A tyrosine in a loop, flanked by aspartates, marks one end of the binding site on a response regulator receiver protein from Burkholderiaceae. From there the site runs along a helix bearing methionine, valine and leucine side chains.

Target sequence: MTADQSGMPLKCTIWTKRKRVGPCVPRILVVDDYADTADAISMVLALDGFDAQVAYRGNAAVDAVARWQPQVVLLDICMPDMSGLEVAVRLREIESTSETVLIAHSALATEADLARAKGSGFDAFCAKPTDAMKLGPLLRHFTVLVEP

The starting design is a helical minibinder of 94 residues: MSRRSRREIERLLRQMERLVRLAERYLREYRRTGSAEVVYGFLPEGDPGIPARIRRMMEDPDFRRHPRAVEAAKRLLALYYIFKEARHRHKRAQ

Backbone model:
Amino acid sequence: MTADQSGMPLKCTIWTKRKRVGPCVPRILVVDDYADTADAISMVLALDGFDAQVAYRGNAAVDAVARWQPQVVLLDICMPDMSGLEVAVRLREIESTSETVLIAHSALATEADLARAKGSGFDAFCAKPTDAMKLGPLLRHFTVLVEP
Amino acid sequence: MSRRSRREIERLLRQMERLVRLAERYLREYRRTGSAEVVYGFLPEGDPGIPARIRRMMEDPDFRRHPRAVEAAKRLLALYYIFKEARHRHKRAQ
């Protein structure tokens, strides 16, 4: 049961101190097989000062991370074909992507779900539905800007 | 497009903010009841889509630079996502 009270902080658990040094406009990849979700979140992030792109499937997400090198990936766990857990494991196994910040994004948020996400290499977990207005501070927590 | 007056921008902004308040009322009702009818009641039939309309509006630099407009647009998109996700979840549960 998800308790989401008006005015409360984002319902996210942070597990690591990982930070990514990046440009003034951090690159965020939003991965969700439900295009309406991915598109809406990416537009909020774009208006909030991020460079946001989308991927709608797990294999596309792995390819996008490798080529685009986002600082942070907001990654839906429950996807057909390749789950977000599998995506995370693959990204941690590839040297060029192993330090990417991975935030799990899932409608299923039992203790077992959190444990599996943590064990797959995620840095944080956000339960769906997420108040996209509050994602900015979370993403900035994980990013460090290069001094001009 | 780029010739919008300050009064026209304020009018559009107030319309957006009224829609935000309406959507927030529906969300409170949905959280109280869990009813699929509330979710479907917010998304009017025939609406071509809130994200596309917001994207077009924010192409206007006067609108994009307006802090209240940016906040209203972000809030509308966030609320839209919440309702689309809820609707998707109800379809999966059937």

Every structure and binding effect described here is computed, and none has been measured. Each step mutates the working design, the best so far, and is compared with it. Mutated residues always belong to the binder, which meets the target mainly through its helices 3 and 5.

Problem 1. In helix 5, Y81 rests against the target's T37, I41 and T130 and hydrogen-bonds to H105 and the T130 backbone. Nearby I82 touches target P129. Is predicted complex formation favoured or disfavoured by Y81R with I82V?

Solution. Disfavoured, and no reliable placement emerges. Arginine probably cannot replace the ring and hydroxyl in this pocket, though the shorter valine may share the blame.

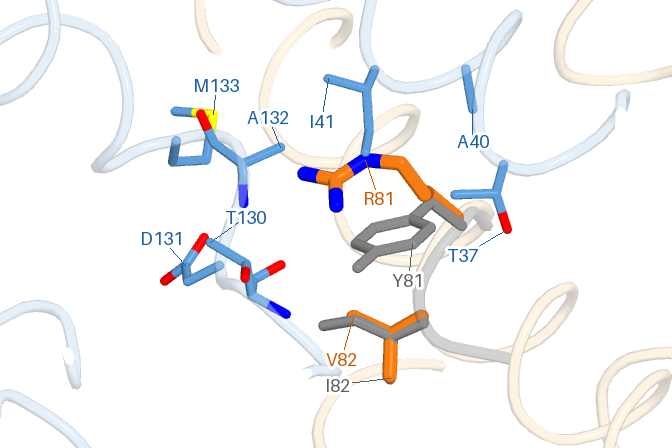
Y81R and I82V, overlaid on the earlier pose near target T37, I41 and T130, with old side chains gray, new ones orange and target residues blue. Here and below, any dashes link polar atoms that lie close in one sampled model; only those that persist from model to model count as bonds in the text.

Problem 2. Further along helix 5, H88 leans on the target's Y34. Rate H88F as positive, negative or null for predicted affinity.

Solution. Negative, most likely. The binder's position becomes uncertain. A wholly nonpolar ring may suit this aspartate-rich edge poorly.

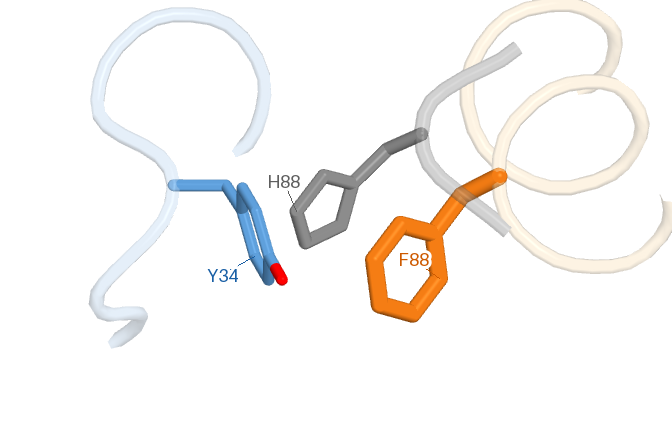
H88F beside target Y34.

Problem 3. R55 in helix 3 lies against target M43, while R92 in helix 5 grazes target D33. Up, down or flat: predicted binding after R55D with R92Y?

Solution. Down, with no dependable binding geometry. Aspartate would shorten the reach to M43 and bring negative charge toward an acidic surface, but the two mutations are not tested separately.

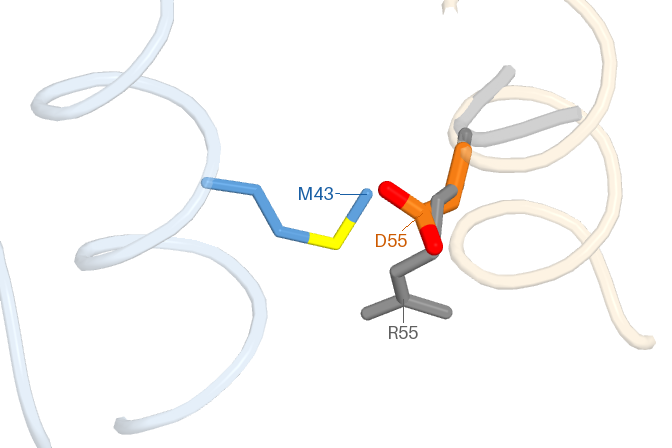
R55D beside target M43.

Problem 4. A78, in helix 5, sits against the target's A132. Does A78F favour or disfavour the modelled complex?

Solution. It disfavours it, leaving the docking unresolved. The helix approaches the target closely here, so a large ring probably lacks room.

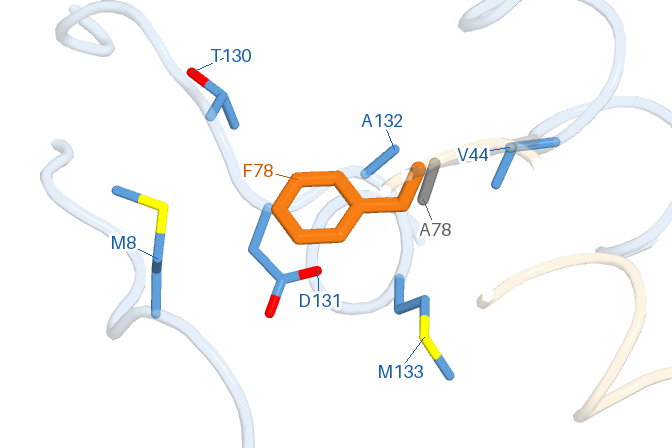
A78F among target residues including V44, A132 and M133.

Problem 5. Y81 fills the pocket formed by target T37, I41, H105 and T130. Is Y81H positive, negative or null for predicted affinity?

Solution. Negative, most likely, and no trustworthy pose remains. This step isolates position 81. Histidine is aromatic but shorter, and probably cannot both fill the pocket and reach tyrosine's hydrogen-bond partners.

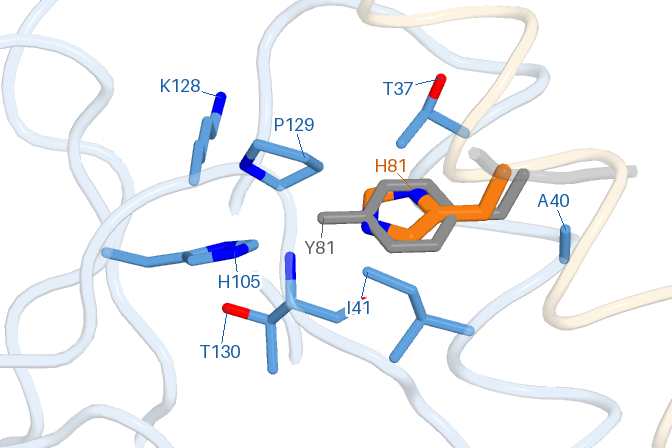
Y81H near target T37, I41, H105 and T130.

Problem 6. I82 touches target P129. E85, also in helix 5, forms a salt bridge with target K128 and a hydrogen bond with T37, despite lying near the like-charged D32. Does expected binding go up, go down or stay flat after I82Q with E85G?

Solution. Down. The model cannot settle on a placement. Glycine removes both polar links and tends to loosen helices, while glutamine makes a nonpolar contact polar. Either could be responsible.

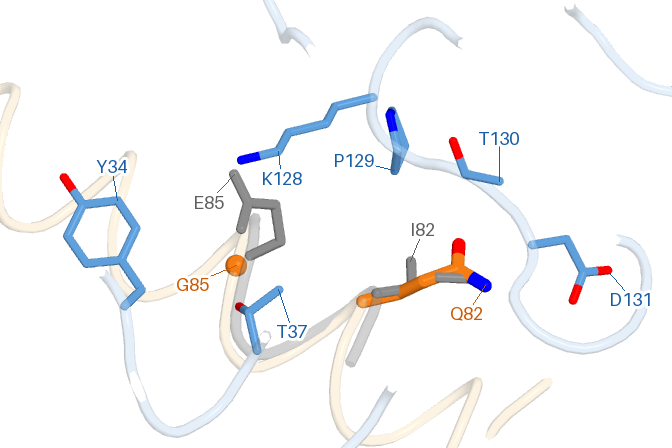
E85G and I82Q near target T37, K128 and P129.

Problem 7. R75 in helix 5 makes a salt bridge with target D131 and touches M133, and H88 meets target Y34. Is predicted complex formation favoured or disfavoured by R75E with H88E?

Solution. Disfavoured, without a credible pose. Reversing the charge at 75 plausibly turns attraction to D131 into repulsion, although this step cannot divide the effect between the mutations.

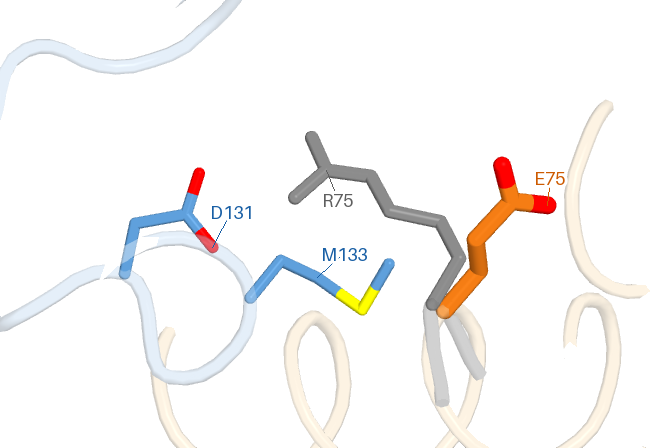
R75E near target D131 and M133.

Problem 8. L77 in helix 5 nestles against M43 and V44 on the target's helix. Rate L77F as positive, negative or null for predicted affinity.

Solution. Negative, most likely. The complex loses its defined arrangement. Both side chains are hydrophobic, so the likely trouble is shape: a rigid ring where branched leucine fits.

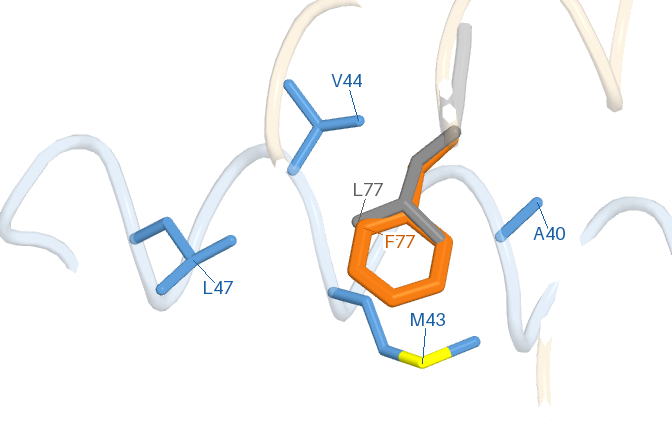
L77F facing target A40, M43, V44 and L47.

Problem 9. E71 in helix 5 only brushes target M133, and A78 adjoins target A132. Up, down or flat: computed binding after E71K with A78Q?

Solution. Down, and the pose is unreliable. Together with step 4, this suggests that position 78 needs a small residue, though E71K may contribute.

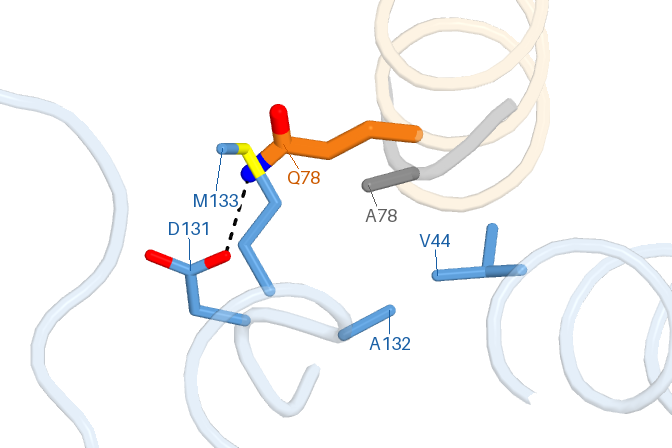
A78Q near target V44, A132 and M133.

Problem 10. P51 in helix 3 touches target M43, and H88 rests on target Y34. Do P51L and H88E together favour or disfavour the predicted complex?

Solution. They favour it, and both enter the working design. L51 contacts target D36 and A40, while E88 only skims Y34. Elsewhere, binder I54 meets target M43, binder R55 forms a salt bridge with D39, and binder Y80 hydrogen-bonds to D36. Replacing proline may let helix 3 seat better, but neither mutation is isolated. The result also casts suspicion on R75E in step 7.

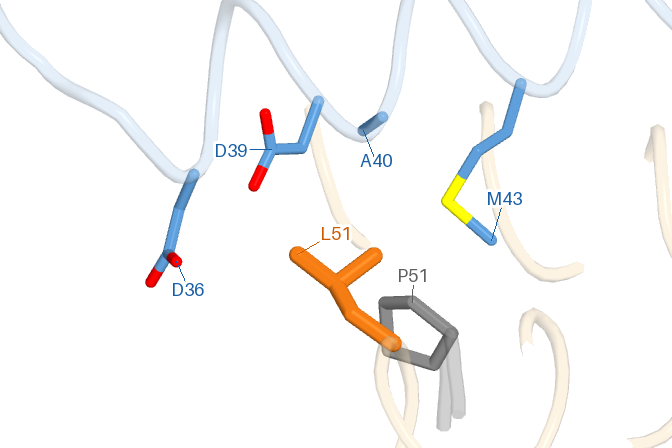
P51L near target D36, D39, A40 and M43.

Problem 11. M58 in helix 3 now spans the target's M43 and L47. Is M58V positive, negative or null for predicted affinity?

Solution. Null, most likely, so M58 stays. Valine keeps only the L47 contact. Binder I54 loses target M43, but binder L51 picks it up, and binder E85 gains target P129. These shifts may offset the smaller side chain.

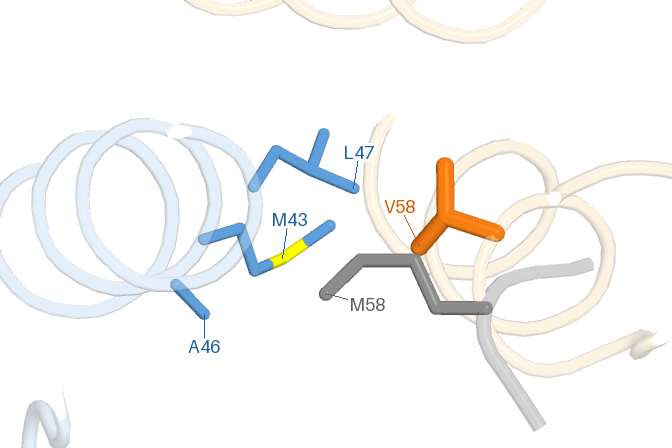
M58V near target M43, A46 and L47.

Problem 12. K74 in helix 5 runs past target L47 and M133 to form a salt bridge with D48. Up, down or flat: predicted binding after K74R?

Solution. Down, and steeply. No convincing placement survives. Charge alone is evidently insufficient, perhaps because arginine's broad tip fits poorly where slender lysine passes.

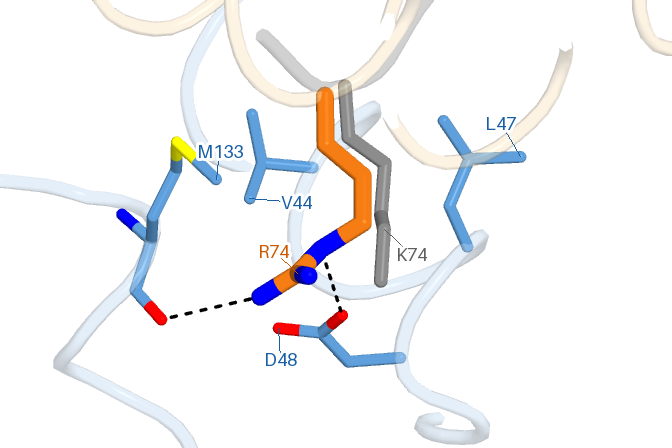
K74R among target V44, L47, D48 and M133.

Problem 13. Y80 in helix 5 hydrogen-bonds to the target's D36. Is predicted complex formation favoured or disfavoured by Y80F?

Solution. Strongly favoured, and F80 joins the working design. It has no persistent target contact, and binder L51 loses D36, while binder R87 gains a hydrogen bond to target Y34. These contacts do not explain so large a gain. Possibly the hydroxyl's bond did not repay the cost of shedding water.

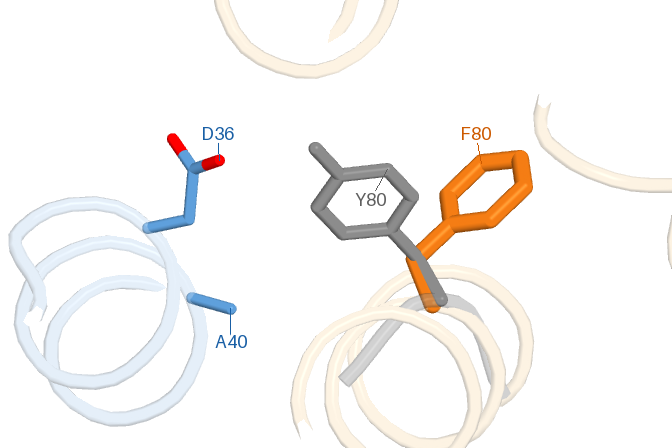
Y80F near target D36 and A40.

Problem 14. In the working design, E88 now lies against target Y34. Rate E88S as positive, negative or null for predicted affinity.

Solution. Null, most likely, and E88 is kept. Serine hardly reaches Y34, and the hydrogen bonds from binder E85 to target T37 and from binder R87 to target Y34 disappear. Position 88 seems to tolerate a small polar residue without needing a charge.

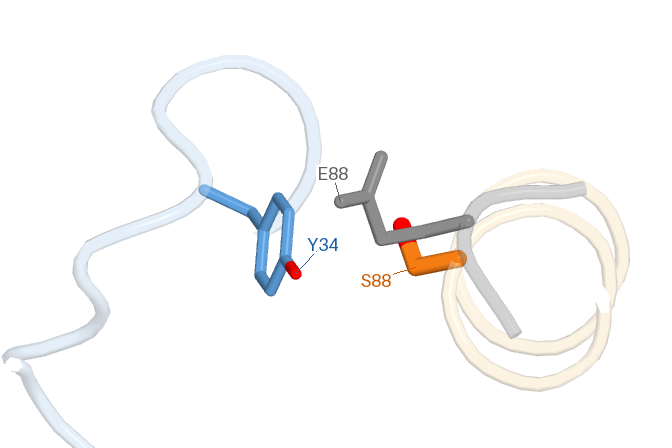
E88S beside target Y34.

Problem 15. K74 contacts target L47 and M133 and pairs with D48. Does expected binding go up, go down or stay flat after K74N?

Solution. Down by a wide margin, with the binder's position undetermined. Short, neutral asparagine offers neither the salt bridge nor lysine's long nonpolar stem, which probably accounts for the drop.

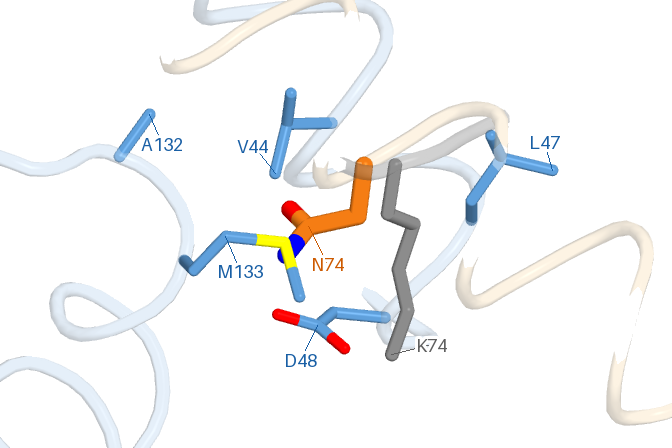
K74N, overlaid on the earlier pose near target L47, D48 and M133.

Problem 16. K74 bridges to target D48 between L47 and M133, and E88 touches target Y34. Is the modelled complex favoured or disfavoured by K74G with E88Y?

Solution. Strongly disfavoured, and no clear pose forms. Losing lysine could suffice, given steps 12 and 15, so the effect of tyrosine at 88 remains unknown.

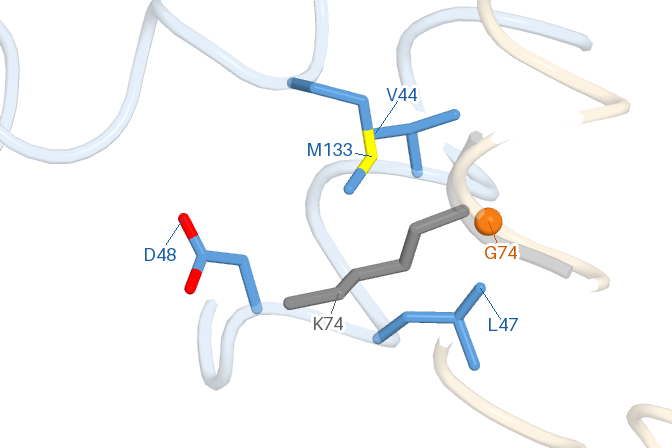
K74G near target V44, L47, D48 and M133.

Problem 17. R87 in helix 5 hydrogen-bonds to the target's Y34. Rate R87E as positive, negative or null for predicted affinity.

Solution. Positive, most likely, and the working design takes E87. Glutamate also hydrogen-bonds to Y34, whose hydroxyl can donate or accept. The contacts leave the gain unexplained, especially with acidic target D36 nearby.

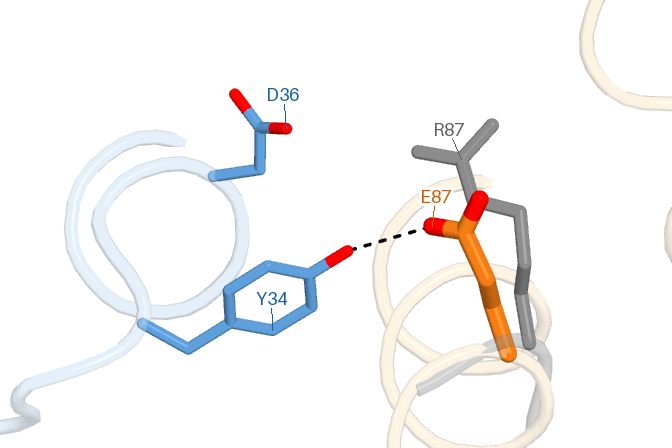
R87E near target Y34 and D36.

Problem 18. M16 in helix 1 has no lasting target contact. K84 in helix 5 touches target Y34 and forms a salt bridge with D36. Up, down or flat: predicted binding after M16L with K84F?

Solution. Up, and both are kept. L16 still makes no regular contact. F84 gives up the salt bridge but covers target Y34, D36 and A40. Binder Y81 adds a contact with target A132, and binder E85 fits closer to target T37 and P129. Broader nonpolar packing may outweigh the lost charge pair, though an indirect contribution from M16L cannot be excluded.

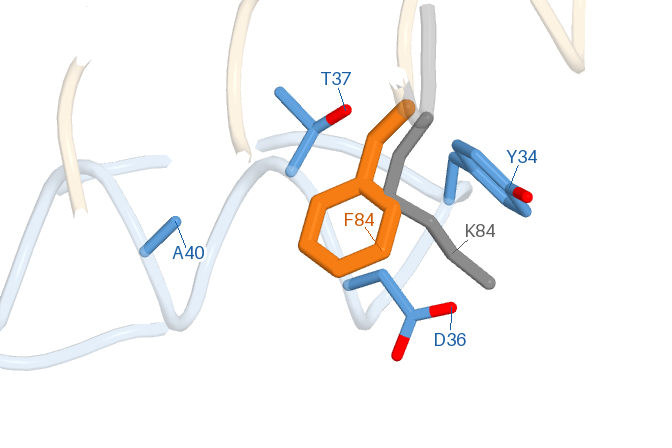
K84F against target Y34, D36, T37 and A40.

The best design overall carries M16L, P51L, Y80F, K84F, R87E and H88E. It has a confidently modelled interface and is predicted to bind far better than the start.

Final sequence: MSRRSRREIERLLRQLERLVRLAERYLREYRRTGSAEVVYGFLPEGDPGILARIRRMMEDPDFRRHPRAVEAAKRLLALFYIFFEAEERHKRAQ

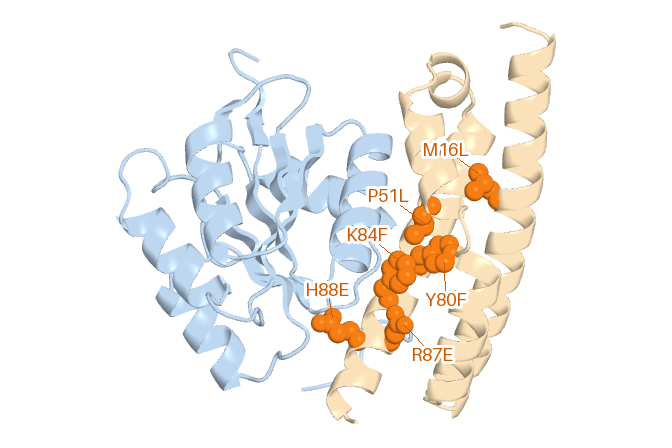
The final complex, with the target pale blue, the binder pale orange and side chains that differ from the start as orange spheres.

The predictions favour an interface built on helix 5. They want tyrosine at binder position 81, filling the pocket by target T37 and I41 and hydrogen-bonding to H105 and the T130 backbone, and lysine at 74, reaching past target L47 and M133 to D48. Between them, leucine suits 77 and a small residue suits 78. Binder I54, R55 and M58 cover the target's M43 and L47 patch, with valine tolerated at 58. Paired mutations give weaker support for keeping binder R55 opposite target D39, binder E85 opposite target K128, and binder R75 and I82.

Toward target Y34 and D36, the predictions favour phenylalanine over tyrosine at binder position 80, glutamate at 87, and glutamate or serine at 88. Leucine at 51 and phenylalanine at 84 also look suitable, although each arrives with a second mutation. They argue against replacing binder K74 or Y81, even with similar residues, against extra bulk at 77 or 78, and against phenylalanine at 88.